# Minibinder variants against a Teladorsagia circumcincta WD repeat protein

The target is a WD domain, G-beta repeat protein from Teladorsagia circumcincta, possibly a single domain of it.

Target sequence: MGPGVRMPDLELVRTVTAHSGQSNCVALAISPDGQRVAVGASDALCSIWSIEEMICERNLGRLDYPVRAVAFSSDSQLIATGSEDHSIDIAYVNDGSRVHEIRLDGEVYSLAWHPQQLMLAFASSSDPRERDSFGVRLFGYTS

Starting binder: SNIPFMIKIPLKELIEMFEKGVKNAKGEDKEILKMHLKALKEIEKAKDGKEEALRDLVKNTFSFELYLLKIVPKQ

Predicted complex (target, then binder):
Amino acid sequence: MGPGVRMPDLELVRTVTAHSGQSNCVALAISPDGQRVAVGASDALCSIWSIEEMICERNLGRLDYPVRAVAFSSDSQLIATGSEDHSIDIAYVNDGSRVHEIRLDGEVYSLAWHPQQLMLAFASSSDPRERDSFGVRLFGYTS
Amino acid sequence: SNIPFMIKIPLKELIEMFEKGVKNAKGEDKEILKMHLKALKEIEKAKDGKEEALRDLVKNTFSFELYLLKIVPKQ
């Protein structure tokens, strides 16, 4: 039985300027379907780019503080963005409309979606008033 | 109708879940779980860098995300 799968080599294809020259890009995610890249930056915006066309399709701008975490859902239909203002915004990728907002008592540094279900894992900074506040939080919907 | 839910898994409980997973796993899965367990224990030991260590753990999401999903109920 020979190998049936070949992983693509990584190479620089193109450099684009996603955000203004005064902002830093601090979060990056590629959609699982390989069609889009999202870039979160210190200007509080998350841009969504078409990889094939190399164009910016839209900006998500509901957050007021630098966007520190970005993640696409496993079906590539949703995007979660987290910022220093203690919130996570969940939006539809195709039109940018909001699905849900998660309010927290700490900063959001990282996000991950369940590989098969619409369930989001994240971690936030500890609140000094909460015992054992470090951990993983899971957000999702029941049917 | 869709009803949102939120579950918090404290780091101590997450470590316990991975310890149980390591005991039950074999071969390659066991070694992957051991690697994640080691990372979680380093986060627990960190005094001043917990936020950065937790960020790094979640930022390496492919492996950690996969094992979180095996721990999290599918319902």

All structures and binding effects here are computed predictions that only experiments could confirm.

## K50V

The binder change K50V ranks lower than the starting design, which remains the incumbent. K50, in the binder's third helix, lies against the target's F134. Valine may be too short to cover that ring as lysine's long aliphatic stem does, but the variant cannot be docked with confidence, so its contacts are unknown.

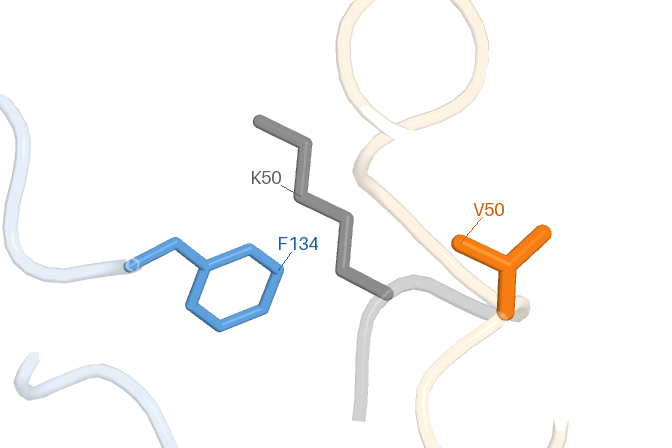
K50V near the target's F134, overlaid on the earlier pose, with the old side chain gray, the new one orange and target residues blue. Dashes in these pictures mark polar contacts in a single prediction; a bond that most other predictions lack is treated as absent in the text.

## K8D

With K8D the ranking is essentially unchanged, and the incumbent stays. On the binder's strand, K8 forms a salt bridge with the target's E130 and touches S133, but sits close to the like-charged R137. Aspartate pairs with R137 instead. Trading one salt bridge for another plausibly leaves little net gain.

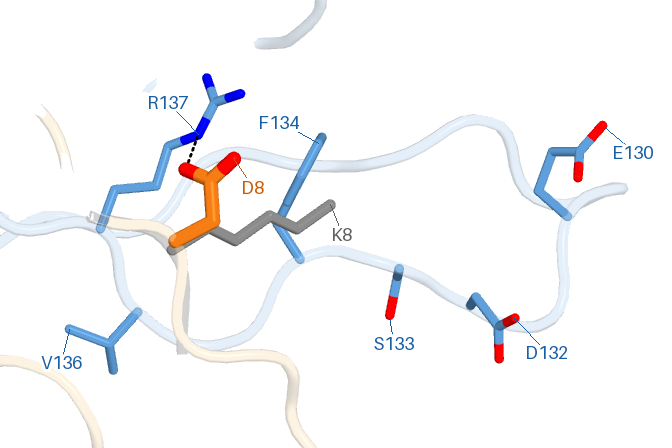
K8D among target residues including E130, S133 and R137.

## N2D and L69R

Together, N2D and L69R have no clear predicted effect, and neither is kept. N2, at the binder's N-terminus, rests on the target's Y141, while aspartate only brushes Y141 and T142. Position 69, in the fourth helix, makes no lasting target contact with either side chain in this pose.

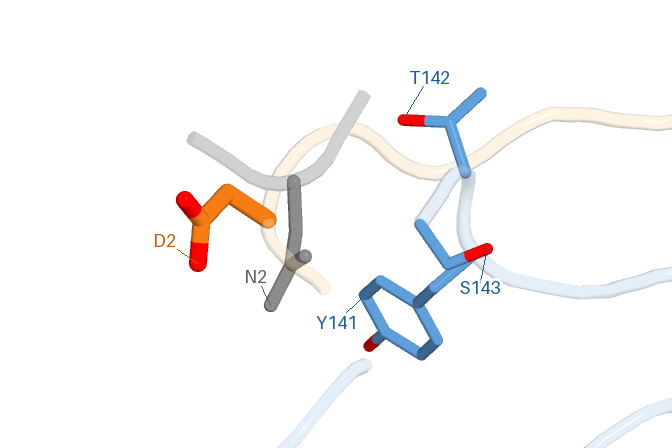
N2D beside the target's Y141, T142 and S143.

## R55L and K74P

The variant carrying R55L and K74P ranks higher and becomes the incumbent. In the third helix, R55 lies against the target's Y109; leucine keeps that contact and adds A123, although the binder's V58 loses S110 and L111. Near the C-terminus, proline grazes the target's Q117, where lysine had no stable partner. A compact nonpolar side chain may suit the Y109 and A123 surface, but either change could supply the gain.

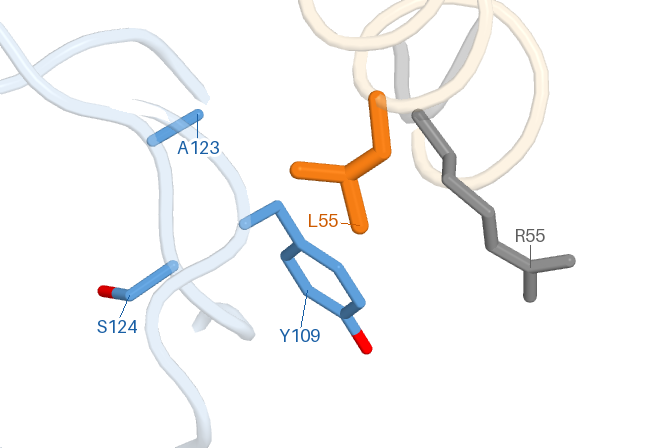
R55L with the target's Y109, A123 and S124, the old binder overlaid on the new pose.

## I7S and I9S

Predicted affinity is much lower with I7S and I9S, and the incumbent stands. These strand residues form backbone hydrogen bonds with the target's L138 and V136, respectively, and both side chains pack against L138. The variant has no reliable pose. Serine can make the same backbone bonds, so the likely loss is the nonpolar bulk and strand preference of isoleucine.

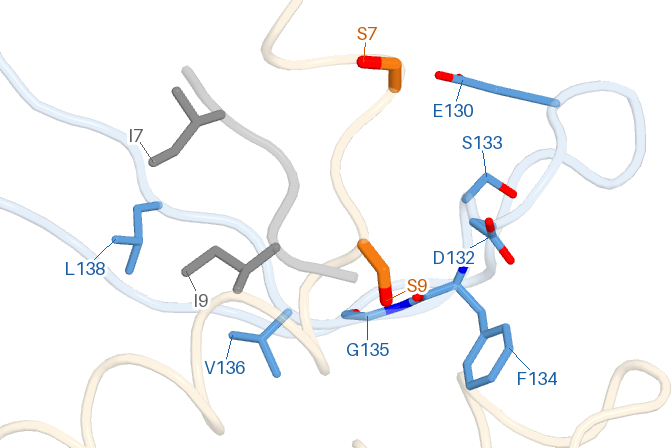
I7S and I9S near the target's V136 and L138, overlaid on the earlier pose.

## E65L

The predicted effect of E65L is positive, and the change is carried forward. E65, in the fourth helix, hydrogen-bonds to the target's S110 and lies against A121. Leucine makes only glancing contact with L138 in this model, while the binder's I9 moves from L138 to V136, and L55 from Y109 and A123 to L111. Removing a charge from a largely nonpolar surface may help, though leucine's own contacts here do not explain the gain.

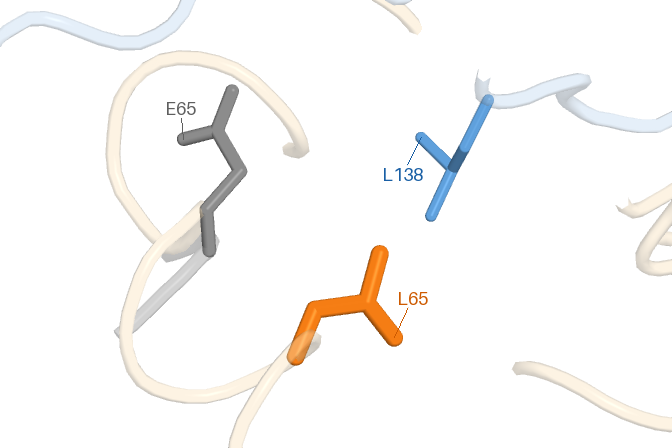
E65L near the target's L138, the old binder overlaid on the new pose.

## V58A and F62P

Combining V58A with F62P gives a higher ranking and a new incumbent. V58, in the third helix, packs against the target's V136, whereas alanine lightly touches S110 and A123. F62, in the following loop, covers the target's W113, H114, P115, M119, A121 and L138; proline holds none of these contacts.

The pose shifts. The binder's F5 gains the target's F139, I9 returns to L138 and L14 meets V136, while L11 loses its backbone bond to F134. Smaller side chains may let the binder settle better overall, but the two changes cannot be separated.

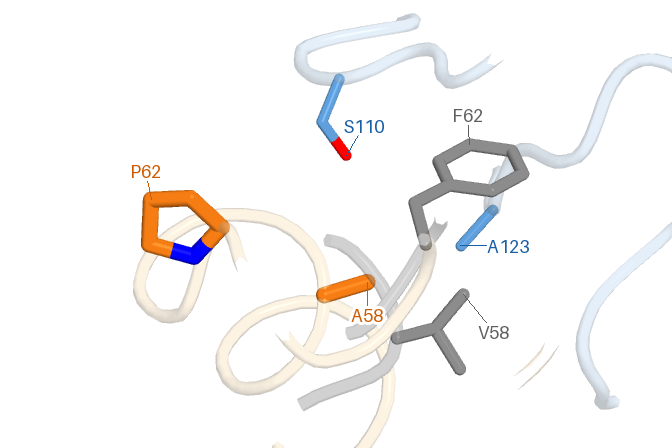
V58A and F62P with the target's S110 and A123, the old binder overlaid on the new pose.

## K8I and L66Q

K8I with L66Q ranks higher, and both join the incumbent. K8 now touches the target's S133 and R137 with no salt bridge to offset the nearby positive charge. Isoleucine packs against G135 and R137, plausibly relieving repulsion while favoring a strand. Aspartate also removed that repulsion earlier, without benefit, so charge may be only part of the story. In the fourth helix, glutamine loosens L66's contact with the target's A112, and its share of the result is unknown.

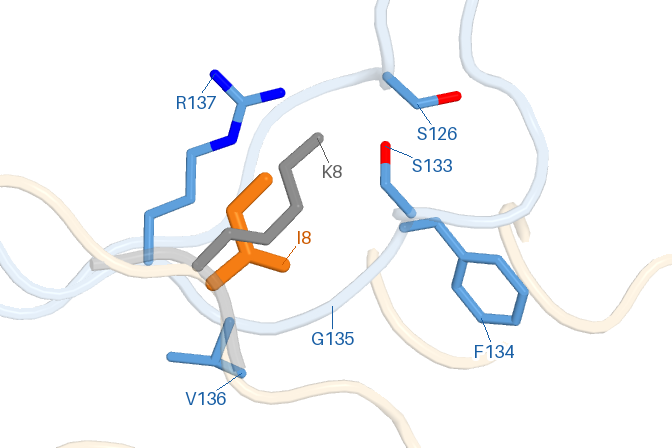
K8I among target residues including S133, G135 and R137.

## A39S and D56N

The ranking holds level with A39S and D56N, so neither is adopted. The positions lie in the binder's second and third helices, and neither consistently reaches the target before or after the change.

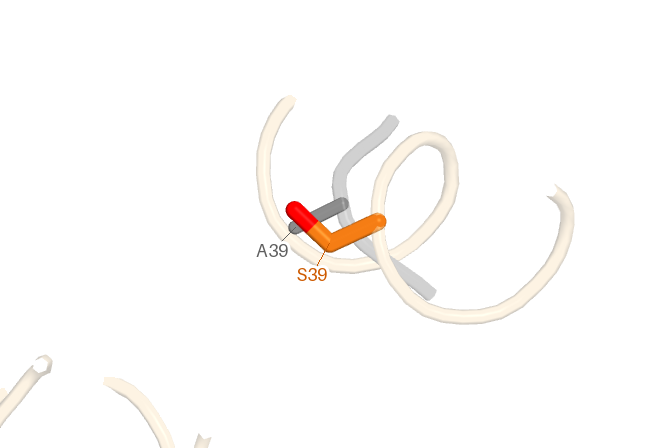
A39S, with no target residue close enough to draw.

## D56N and T61S

Pairing D56N with T61S leaves predicted affinity about the same, and the incumbent is retained. Like position 56, loop position 61 has no sustained target contact, so these conservative changes probably have little to act on.

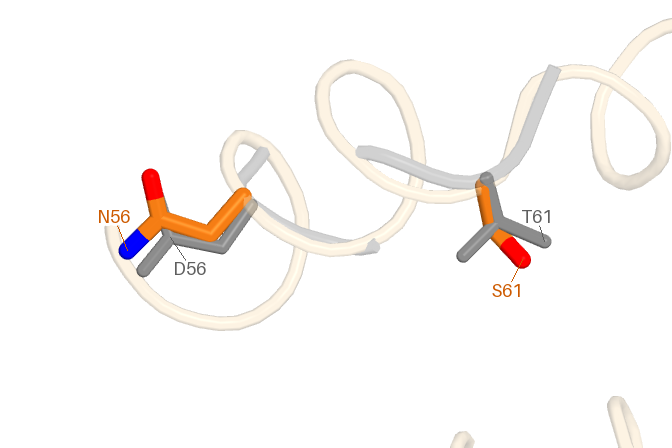
D56N and T61S, with no target residue within drawing range.

## M6E and D56N

M6E with D56N ranks alongside the incumbent and does not replace it. On the strand, M6 packs against the target's F122, R137 and F139, while glutamate only skims R137 and L138. Position 56 remains out of contact. The methionine packing appears dispensable, and no salt bridge to R137 takes its place.

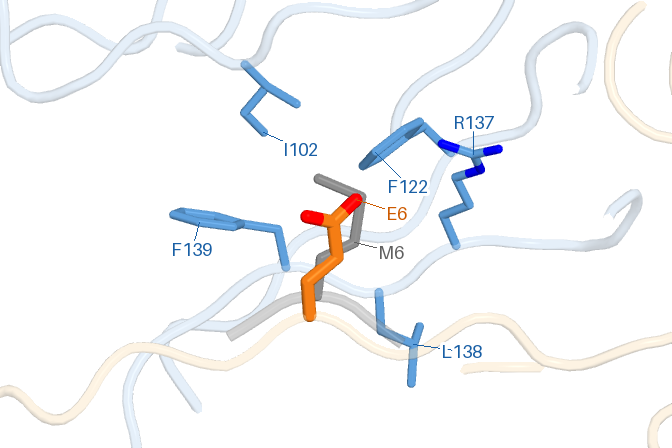
M6E near the target's I102, F122, R137, L138 and F139.

## K59L and L65W

The predicted effect of K59L with L65W is strongly negative, and both are dropped. In the incumbent's current pose, L65 nestles among the target's S110, L111, A112, A121 and V136. Tryptophan retains only A121, and the binder's strand loses some packing, suggesting that the ring is too large for the site. The third helix also gives up K59's contact with the target's Y109, with leucine just reaching S110, and this may contribute.

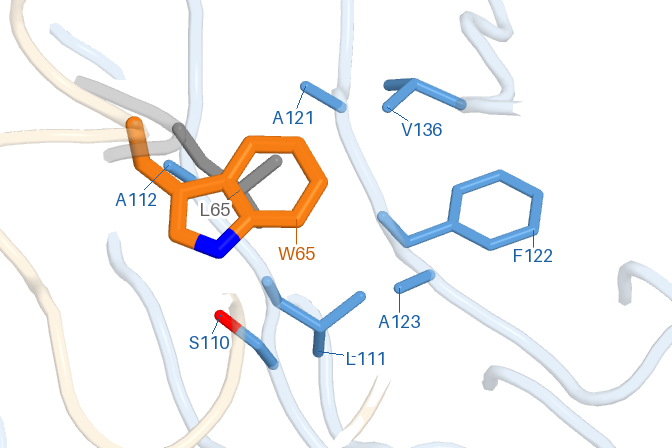
L65W with target residues including S110, L111, A112, A121 and V136.

## L65A

L65A alone ranks far lower, so leucine stays. Alanine touches the target's S110 and A121 but cannot reach L111, A112 or V136, and the binder's A58 loses its backbone hydrogen bond to S110. This single change shows the importance of position 65, probably because leucine fills a nonpolar hollow that a methyl group leaves mostly empty.

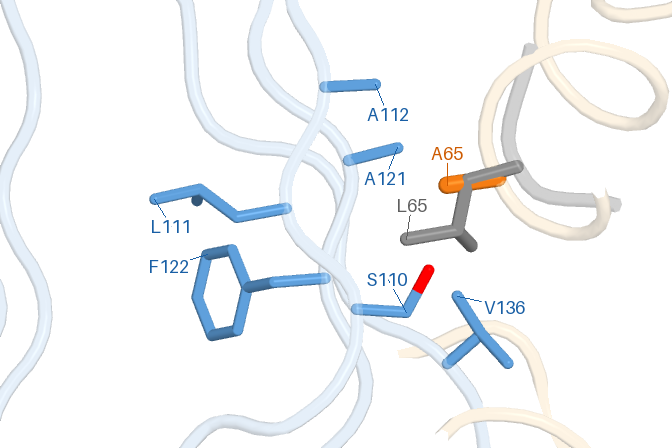
L65A with target residues including S110, L111, A112, A121 and V136.

## N2T and L65N

With N2T and L65N, predicted affinity is far lower and the incumbent is unchanged. Threonine preserves the N-terminal contact with the target's Y141, making position 65 the likelier cause. Asparagine hydrogen-bonds to the target's S110 and touches A121, much as the original glutamate did, but loses L111, A112 and V136. Although it is close to leucine in size, its polar bond seems a poor substitute for that packing.

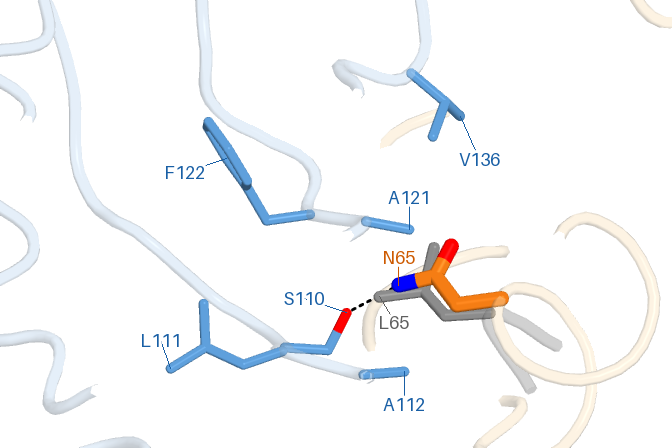
L65N with target residues including S110, L111, A112, A121 and V136.

## P10L and L14F

P10L plus L14F ranks much lower and is set aside. P10, between the strand and first helix, lightly touches the target's F134 and G135; leucine does not hold on to either. Phenylalanine at 14 still meets the target's V136, but the binder's I7, I8 and L11 lose packing on L138, G135 and F134, respectively. Losing proline's rigidity or crowding the helix could each disturb this corner.

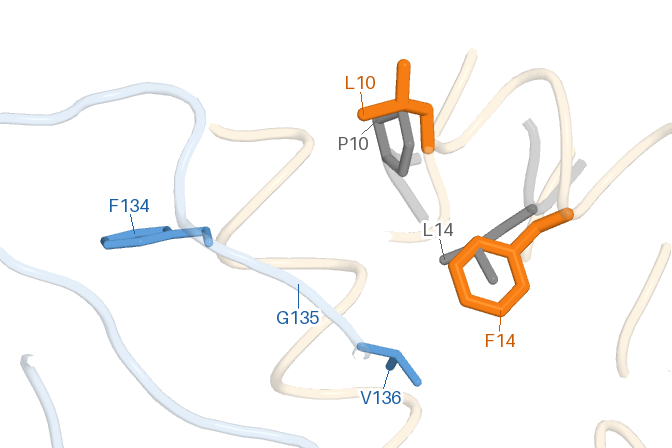
P10L and L14F beside the target's F134, G135 and V136.

## F5G and E51F

F5G and E51F together have a large negative predicted effect and are not kept. On the strand, F5 packs against the target's M119, F139, G140 and Y141. Glycine keeps only the backbone bond to G140, and the binder's I3 loses its hydrogen bonds to T142, as though the strand end were fraying. In the third helix, E51F gives up hydrogen bonds to the target's S126 while packing on S125, S126 and F134. Either loss could matter.

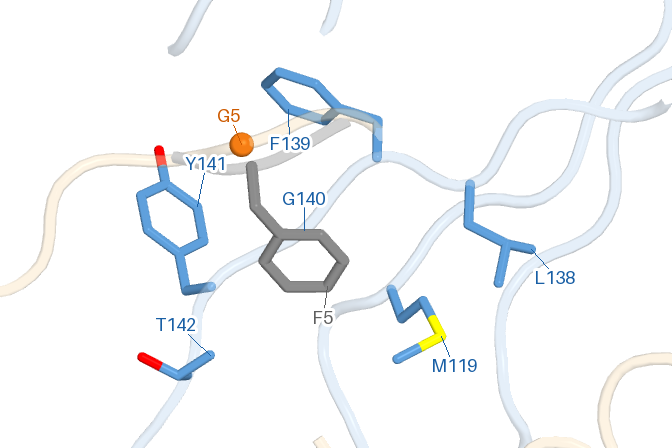
F5G with the target's M119 and residues L138 through T142.

## M6I and A58Y

Predicted affinity is lower for M6I with A58Y, so the incumbent remains. Isoleucine keeps the target's R137 and F139 but loses F122. Tyrosine exchanges A58's backbone bond to the target's S110 for packing on A123 and V136 and a hydrogen bond to the F134 backbone. Meanwhile, the binder's L11 and K50 lose F134, and F5 loses M119. Since position 6 tolerated glutamate, the bulky tyrosine displacing other contacts is the more plausible cause.

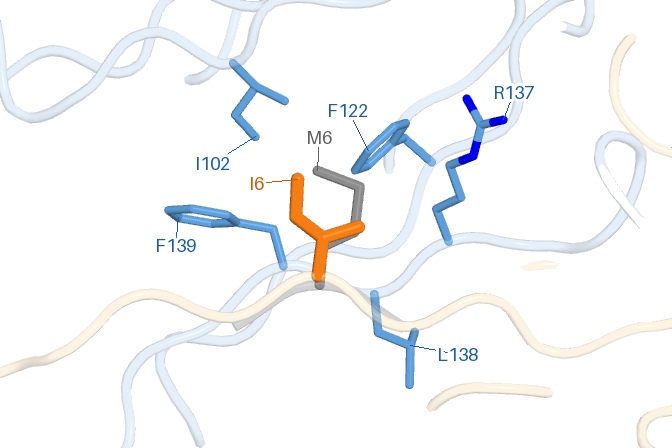
M6I near the target's I102, F122, R137, L138 and F139.

## A39S

On its own, A39S makes no appreciable difference to the ranking and is not carried forward. This second-helix position stays clear of the interface, consistent with its earlier neutral result alongside D56N.

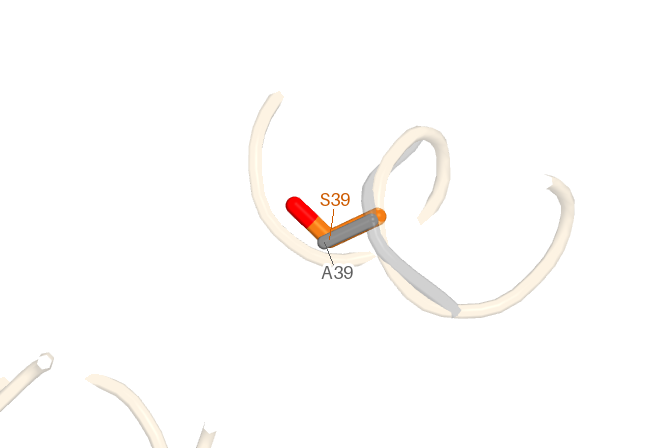
A39S, too far from the target for any of its residues to be drawn.

## P4F and F5D

The variant with P4F and F5D ranks lower, leaving the incumbent in place. Phenylalanine at 4 keeps proline's contacts with the target's F139 and Y141 and adds H100. Aspartate at 5 preserves the backbone bond to G140 and touches T142, but gives up packing on M119, F139, G140 and Y141. As with glycine, losing the F5 ring is a likely cost, though neither variant isolates it.

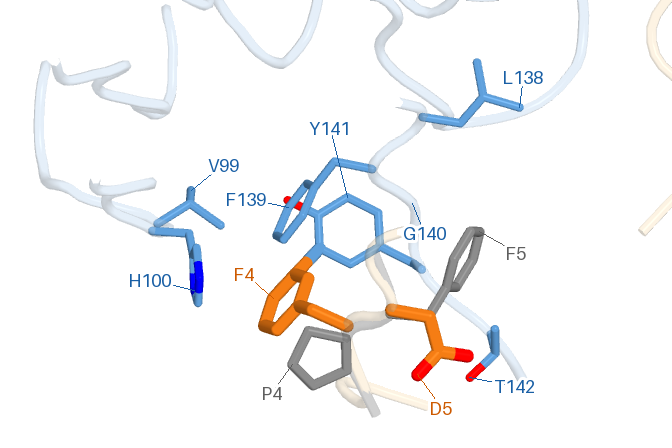
P4F and F5D with target residues including H100, F139, G140, Y141 and T142.

## The final design

The best design carries K8I, R55L, V58A, F62P, E65L, L66Q and K74P. It ranks far higher than the start, and its interface is predicted with confidence.

Final binder: SNIPFMIIIPLKELIEMFEKGVKNAKGEDKEILKMHLKALKEIEKAKDGKEEALLDLAKNTPSFLQYLLKIVPPQ

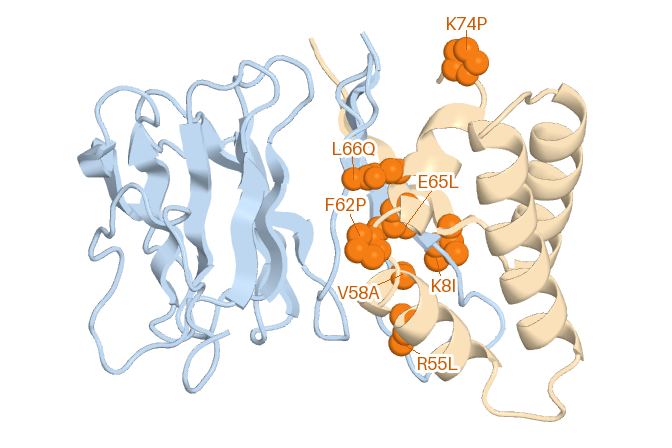
The final complex, with the target pale blue, the binder pale orange and side chains that differ from the start as orange spheres.

## What this target wants

The predictions favor a binder strand paired with the target's V136 to T142 stretch, through backbone bonds from binder positions 3, 5, 7 and 9. Backbone pairing alone appears insufficient. The favored designs keep an aromatic F5 against the target's M119, F139 and Y141, and nonpolar I7 and I9 against L138. Isoleucine suits position 8 beside the target's R137, though it was tested only with L66Q.

Among the helices, the clearest preference is a medium-sized nonpolar side chain at binder position 65, with leucine filling the site formed by the target's S110, L111, A112, A121 and V136. Variants with smaller, larger or polar residues there all rank lower. The predictions also favor keeping K50 on the target's F134 and, on evidence from paired changes, P10, L14, E51, L55, a small residue at 58 and proline at 62.

Binder positions 6, 39, 56 and 61 tolerate the changes made in the neutral variants but offer no predicted gain. Avoid stripping nonpolar side chains from positions 5, 7 and 9, and be wary of aromatic bulk at 14, 58 or 65, which accompanies lost contacts elsewhere in the modelled interface.